# Side-chain substitutions in a minibinder for a Caldisericota nucleotidyltransferase domain

The target was the polymerase beta nucleotidyltransferase domain-containing protein from Caldisericota.

Target sequence, possibly a single domain of the protein: MYKIVKDKIQRQKEYIEKAKVYIINLSKRIDIIEAFVIGSVSRGDFNDASDIDVVIIAKKLPKHPIERMKLLYENIPPLIEPKAYTEEEFQRLLKKQNPIAEETVKIGIKIYPTF

Starting binder sequence: MSEEEEREEKLYELKETEKKIRSLSDSVREAIDDEDEDPMSPEWLREIKEEFEKLYDEFMEELKELLEEQ

The two are predicted to dock like this:
């Protein structure tokens, strides 16, 4: 029981590190303000097949979702599922009680900035 | 590469295409919710339609490849 819990915490840390690698590479192409891991990884109820849900808040992003998706999925590591917003977009989502935005604020694990 | 490894790679590709479809669908839902602030233009709608068609074709081809390996 105790050993299983320690192994899960270590796997969570490994998934967080994968998300950090993605964000570091992405930050070379866009101005990231903050990034978070959310979803099953942040809650600790993930399995080996789970996606790593990453929310990115950036200064500027392509307005068109197709161009934004192309940007986010360029050289994307396995399992990463990214969503990106500008500060203005994220604030509007919060005001409308969007589930992704609320989850980010409530349980998001901040992975950027790293210093 | 073994037949099992080839199938796993194809299932991975299918999952990745499904994620792109879902991501684009989420973006459309968010745009609908934001219509009063940032209305979807005819050009925007046309480009979204074309991208869904492209992703759907990719998804169907990936399914076809899995069916052919039976």
């Amino acid at each position: 029981m105790y050993k299983i819990v320690k192994d899960k915490i270590q796997r969570q840390k490994e998934y967080i590190e994968k998300a950090k690698v993605y964000i570091i590479n992405l930050s070379k192409r866009i101005d990231i303000i903050e990034a978070f891991v959310i979803g099953s990884v942040s809650r600790g109820d993930f399995n080996d097949a789970s996606d790593i849900d990453v929310v990115i808040i950036a200064k500027k992003l392509p307005k068109h979702p197709i161009e934004r998706m192309k940007l986010l999925y360029e050289n994307i590591p396995p399992l990463i599922e990214p969503k990106a917003y500008t500060e203005e977009e994220f604030q509007r989502l919060l005001k409308k009680q969007n589930p992704i935005a609320e989850e980010t604020v409530k349980i998001g694990i901040k992975i950027y900035p790293t210093f | 590469m073994s037949e099992e490894e080839e199938r796993e790679e194809k299932l991975y590709e299918l999952k990745e295409t499904e994620k792109k479809i879902r991501s684009l669908s989420d973006s459309v839902r968010e745009a609908i919710d934001d219509e009063d602030e940032d209305p979807m233009s005819p050009e925007w709608l046309r480009e979204i339609k074309e991208e869904f068609e492209k992703l759907y074709d990719e998804f169907m081809e990936e399914l076809k490849e899995l069916l052919e390996e039976q």

All structures and all gains or losses in binding were computed predictions, and none was checked by experiment.

## The binder's helices and the surface around target Ile66

The first variant put tyrosine in place of Glu51, in the binder's second helix, and ranked about level with the starting design. The starting design had no dependable placement on the target, whereas the variant set Tyr51 against target Ile66, Met69 and Lys70. An aromatic ring suits such nonpolar side chains and the stem of a lysine, but these contacts brought no clear gain in predicted binding. The starting design remained the template, meaning the best design so far, on which each new variant was built.

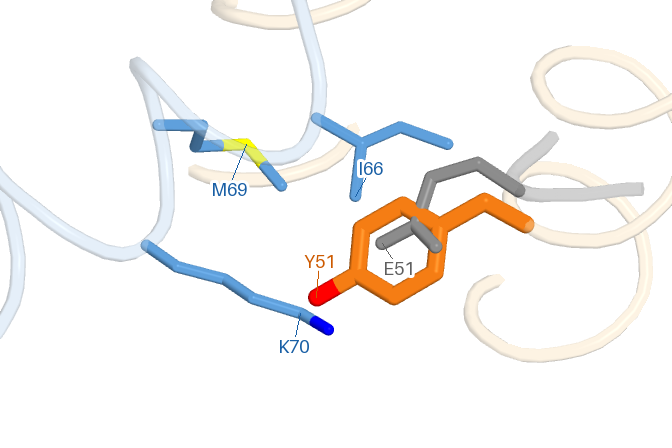
Tyrosine in place of binder Glu51, with the old side chain in gray, the new one in orange, and target Ile66, Met69 and Lys70 in blue. Each close-up shows one of several predicted models, with close polar atoms joined by dashes; a bond that most other predictions lack is treated as absent in the text.

With tryptophan in place of Leu24, in the first helix, the design ranked lower than the template. Neither version could be positioned reliably, so no contacts explained why the bulkier side chain fared worse.

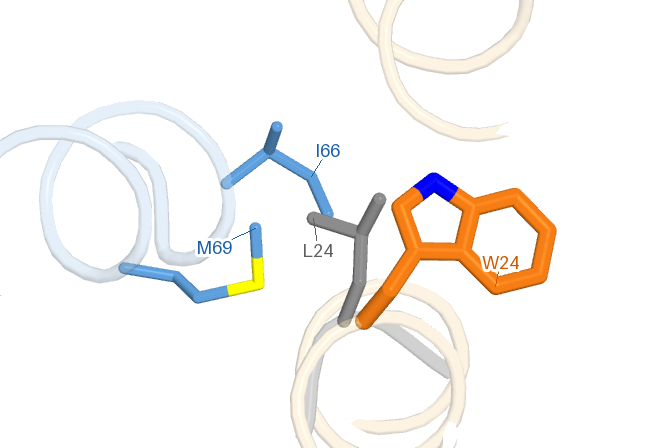
Tryptophan in place of binder Leu24, with target Ile66 and Met69 and the old binder superimposed on the new pose.

Phenylalanine in place of Glu51 left the ranking essentially unchanged. Unlike tyrosine, it yielded no well-defined complex. Neither aromatic substitution at this position was kept.

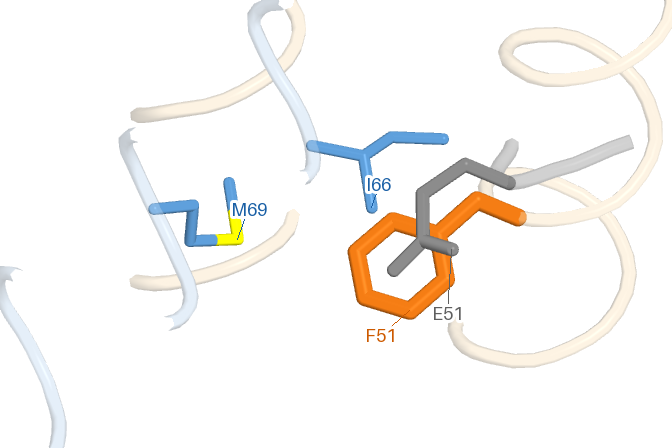
Phenylalanine in place of binder Glu51, shown with target Ile66 and Met69.

Glutamate in place of Asp33, at the end of the first helix, also ranked on a par with the template. The substitution kept the negative charge and lengthened the side chain by one carbon, and the binder's placement stayed uncertain.

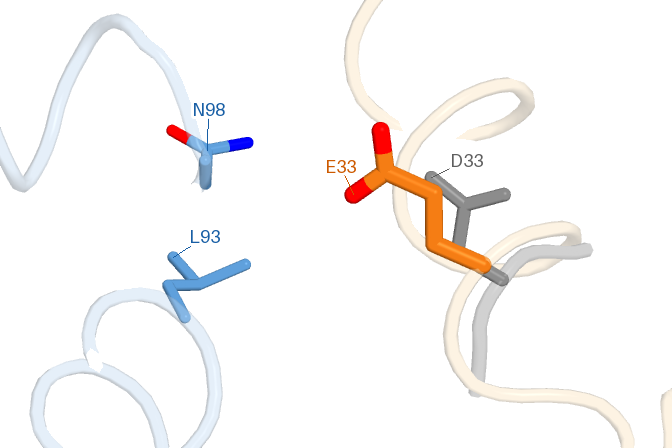
Glutamate in place of binder Asp33, shown with target Leu93 and Asn98.

A variant with proline in place of Leu24 ranked lower. There were again no trustworthy contacts to compare. Proline lacks the backbone amide hydrogen that a helix uses for hydrogen bonding, but tryptophan had lost ground here too, so the broader inference was that this position suited a moderately sized, helix-friendly side chain. Leu24 stayed.

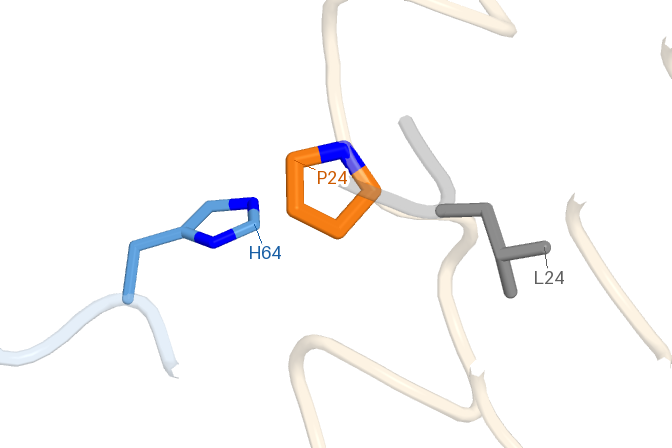
Proline in place of binder Leu24, with target His64 and the old binder superimposed on the new pose.

## The first helix and its adjoining loop

The next variant combined glutamine in place of Lys19 with threonine in place of Val28, both in the first helix, and ranked higher. Where the template had lacked a settled position, this binder took up a definite one. Gln19 formed a hydrogen bond with target Asp51, and it both rested against target Tyr73 and made a backbone hydrogen bond to it. Farther along the helix, Thr28 lay against target Pro65.

A glutamine amide can donate a hydrogen bond to a carboxylate, and threonine keeps the branched shape of valine, including a methyl group that can meet a proline ring. Because the substitutions arrived together, neither could be credited alone. Both were carried forward in the new template.

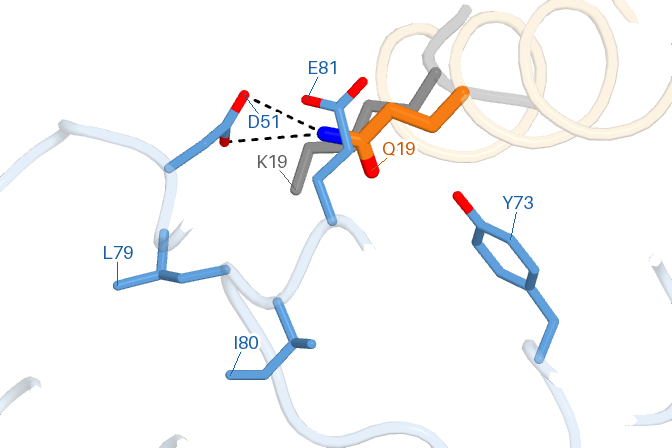
Glutamine in place of binder Lys19, shown with target Asp51, Tyr73, Leu79, Ile80 and Glu81.

Proline in place of Glu35, in the loop between the helices, ranked far lower than this template. Glu35 had made no consistent contact with the target, yet the variant lost its defined placement. Direct contacts did not account for this, although proline may have restricted the loop to a shape that fitted poorly.

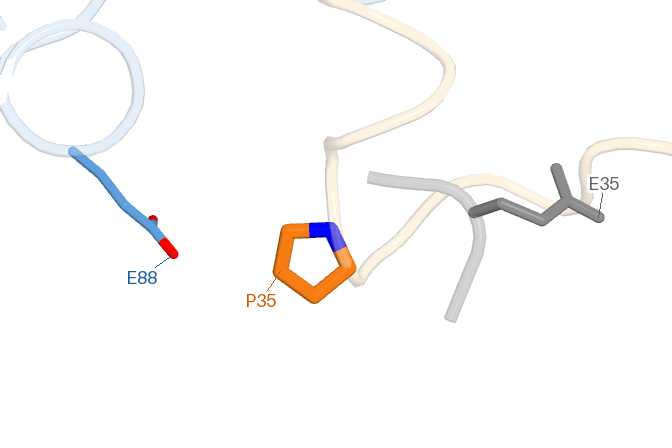
Proline in place of binder Glu35, with target Glu88 and the variant superimposed on the earlier design's pose.

Putting tyrosine in place of Glu30, late in the first helix, sent the design much lower in the ranking. Glu30 had leaned on target Tyr85 and Glu89 and formed a salt bridge with target Arg92. With tyrosine, the complex could no longer be modelled with confidence. The salt bridge was probably worth more than any relief from having a negative charge so close to target Glu89.

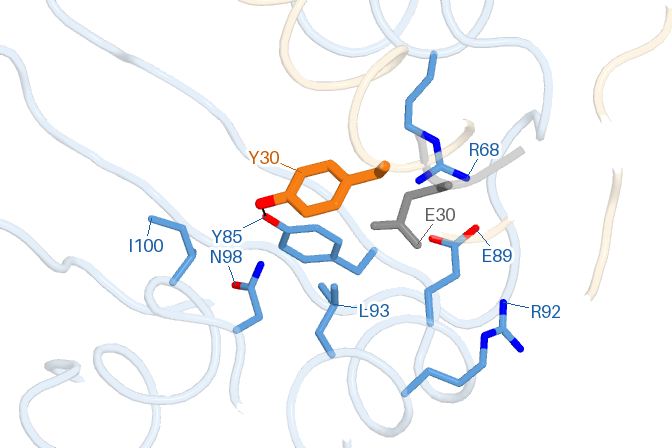
Tyrosine in place of binder Glu30, shown with target residues including Arg68, Tyr85, Glu89, Arg92 and Leu93.

Alanine in place of Ser23, together with glutamine in place of Ala31, ranked lower. In the template's first helix, Ser23 had nestled against target Met69 and Tyr73, while Ala31 had only grazed target Lys63 and Pro65. The variant had no reliable orientation. Removing the serine hydroxyl or adding bulk at position 31 could have been responsible, but the effects were not separated.

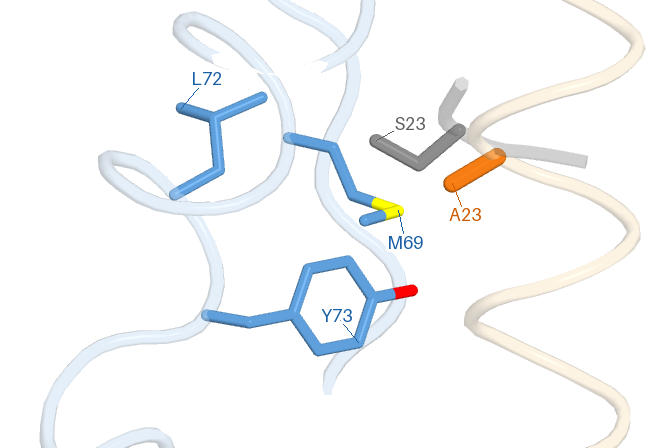
Alanine in place of binder Ser23, shown with target Met69, Leu72 and Tyr73.

The variant with tryptophan in place of Glu30 ranked far lower. It gave up the charge that had paired with target Arg92, and its position on the target became uncertain. As with tyrosine, a large neutral ring appeared to be a poor exchange for the carboxylate.

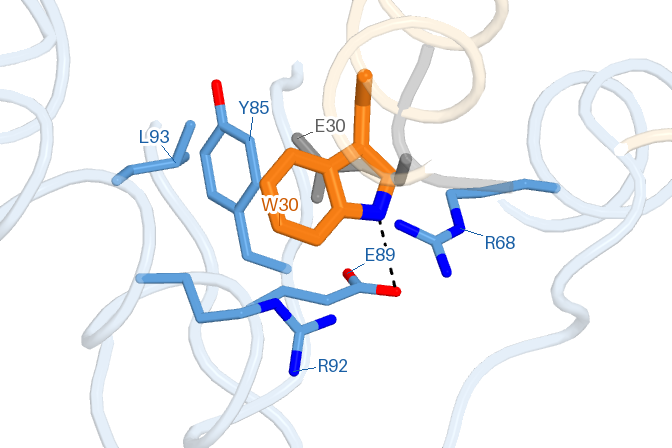
Tryptophan in place of binder Glu30, shown with target Arg68, Tyr85, Glu89, Arg92 and Leu93.

## Both helices and the target stretch from His64 to Glu81

Tryptophan in place of Gln19 in the first helix was paired with phenylalanine in place of Ile48 in the second, and the pair ranked far lower. Gln19 had hydrogen-bonded to target Asp51 and Tyr73, and Ile48 had sat against target Pro65. No credible arrangement emerged for the variant. Both substitutions enlarged side chains already touching the target, so crowding was plausible at either site.

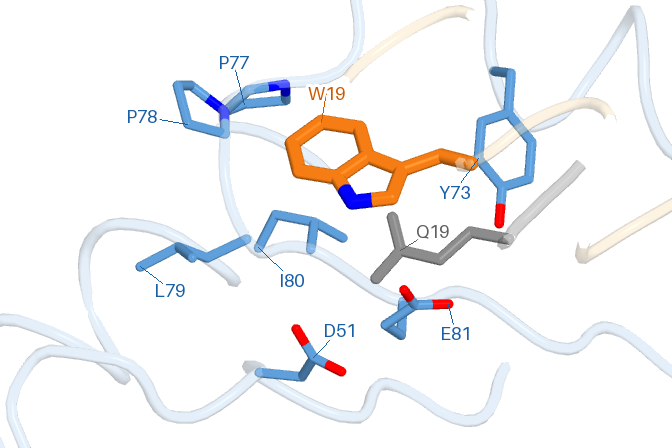
Tryptophan in place of binder Gln19, shown with target Asp51, Tyr73 and Pro77 through Glu81.

A design carrying aspartate in place of Arg22 and isoleucine in place of Glu47 ranked much lower as well. Arg22, in the first helix, had formed a salt bridge with target Glu81, and Glu47, in the second, had hydrogen-bonded to target His64. Aspartate reversed the charge facing an acidic residue, while the isoleucine side chain could not form a hydrogen bond. Either change might have contributed, and the variant's placement was too doubtful to show new contacts.

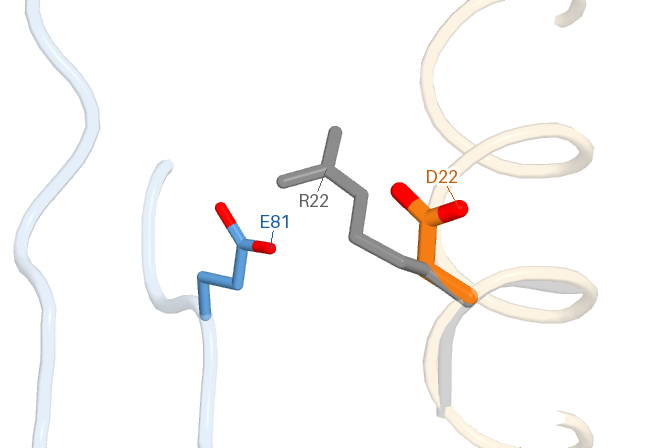
Aspartate in place of binder Arg22, with target Glu81 and the variant superimposed on the earlier design's pose.

Asparagine in place of Glu51 ranked far lower. Despite its charge, Glu51 had lain against the nonpolar target residues Ile66 and Met69, and with asparagine the binder no longer settled into a clear position. The shorter side chain may have offered too little carbon surface to reach this patch. That reading fitted the earlier tolerance of tyrosine and phenylalanine, although those had been tried on the starting design, which had no defined interface to lose.

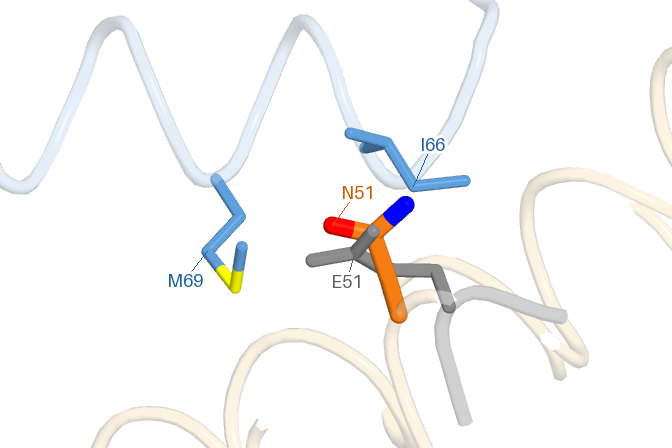
Asparagine in place of binder Glu51, shown with target Ile66 and Met69.

## The first helix along target Tyr73, Pro65 and Arg92

With glycine in place of Gln19, the design ranked higher. The glutamine's hydrogen bond to target Asp51 and its packing against target Tyr73 disappeared, but the backbone hydrogen bond to Tyr73 survived. Elsewhere, binder Lys15 gained a hydrogen bond to the backbone of target Ala49, and binder Lys20 came to rest on target Met69. Binder Glu18 also came near target Glu81, a potentially unfavorable meeting of like charges.

Glycine usually costs a helix some stability, but removing the side chain here may have let neighboring residues fit more closely. This was consistent with the poor showing of the variant containing Trp19, and it suggested that the glutamine side chain had been dispensable. Gly19 joined Thr28 in the template.

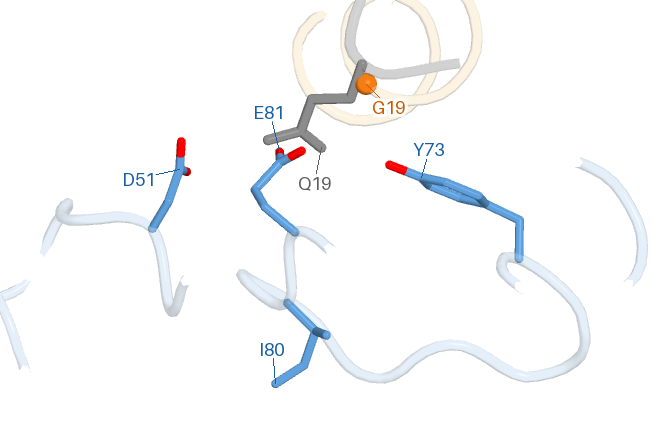
Glycine in place of binder Gln19, shown with target Asp51, Tyr73, Ile80 and Glu81.

Asparagine in place of Ser27, in the first helix, ranked higher than the glycine-bearing template. Ser27 had touched target Pro65 and Arg68. Asn27 preserved those contacts and added a hydrogen bond to the backbone of Pro65, while binder Asp33 gained a salt bridge with target Lys96. The longer side chain presumably brought an amide within reach of a backbone carbonyl that serine had not engaged, which could explain the better predicted binding. Asn27 was carried into the template.

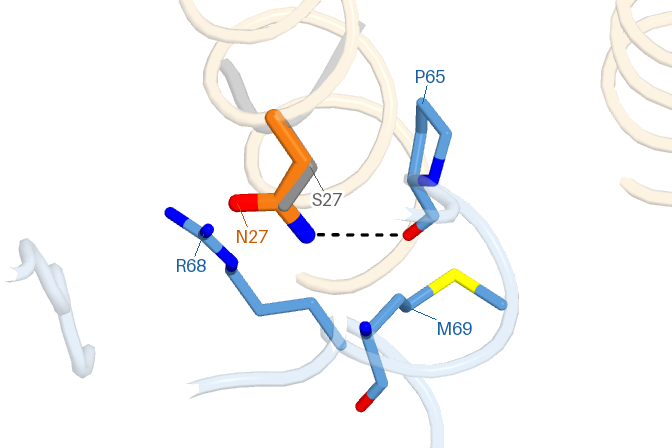
Asparagine in place of binder Ser27, shown with target Pro65, Arg68 and Met69.

Tyrosine in place of Glu30, tried again on this updated template, ranked lower. This time the complex remained well defined. Glu30 had contacted target Tyr85 and Glu89 and formed its salt bridge with Arg92, whereas Tyr30 lay against Glu89 and Leu93 and made a hydrogen bond to Arg92.

Other contacts shifted too. Binder Asp34 and Asp38 gained salt bridges with target Arg92 and Lys63, respectively, and binder Ile48 reached target Ile66. Meanwhile, binder Ala31 lost touch with target Pro65, and binder Asp33 lost its salt bridge with target Lys96. The new interactions apparently did not repay the losses, and Glu30 was retained.

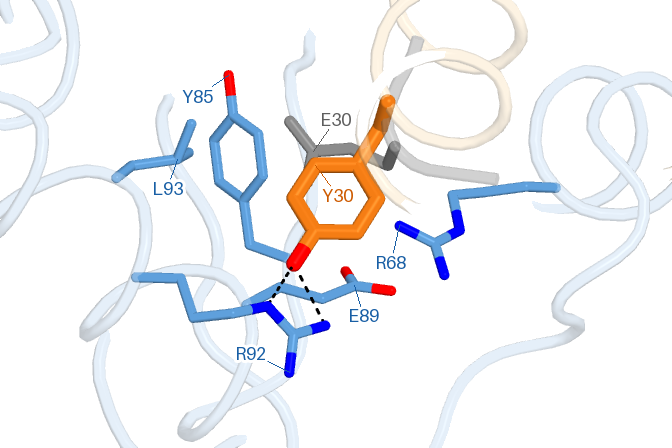
Tyrosine in place of binder Glu30, shown with target Arg68, Tyr85, Glu89, Arg92 and Leu93.

## The whole interface

The best design carried glycine in place of Lys19, asparagine in place of Ser27 and threonine in place of Val28. It ranked far higher than the starting design, and its interface was predicted with confidence.

Final binder sequence: MSEEEEREEKLYELKETEGKIRSLSDNTREAIDDEDEDPMSPEWLREIKEEFEKLYDEFMEELKELLEEQ

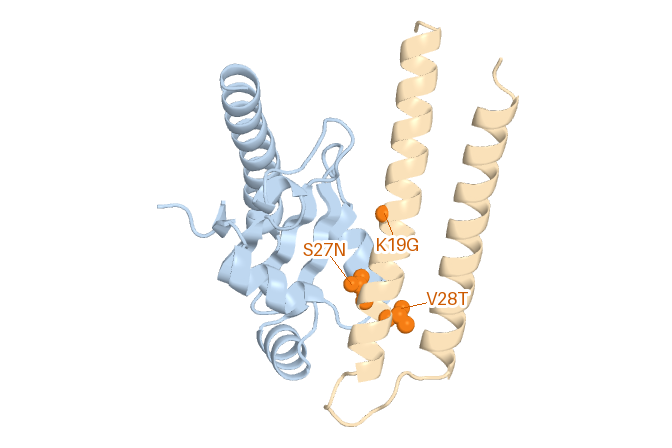
The whole final complex, with the target in pale blue, the binder in pale orange and the side chains that differ from the start as orange spheres.

The predictions favored a binder whose two helices covered the target's largely nonpolar surface at Pro65, Ile66, Met69 and Tyr73. Binder Leu24, Thr28, Ala31, Trp44 and Ile48 gathered around target Pro65, with Asn27 supplying an amide to bond with its backbone. Binder Lys20, Ser23, Glu51 and Leu55 lined target Met69. Position 24 did best with leucine, position 51 appeared to need more reach than asparagine offered, and position 19, facing target Tyr73, did best with no side chain. Preferences at positions 22, 23, 28, 31, 47 and 48 were less certain, because these changed only in pairs.

Around that center, the favored design matched the target's charges. Binder Lys15 paired with target Asp51, binder Glu30 with target Arg92, binder Asp33 with target Lys96, and binder Asp34 and Asp36 with target Lys63. Of these, the acidic side chain at position 30 had the strongest support from the substitutions.

The predictions disfavored aromatic rings at binder position 30, tryptophan or proline at 24, asparagine at 51, and proline at 35, even though that loop position had made no lasting contact. They also disfavored enlarging positions 19 and 48 together, or jointly replacing the polar partners of target Glu81 and His64. Overall, they favored compact side chains at positions 19, 27 and 28, with the surrounding nonpolar packing and complementary charges kept in place.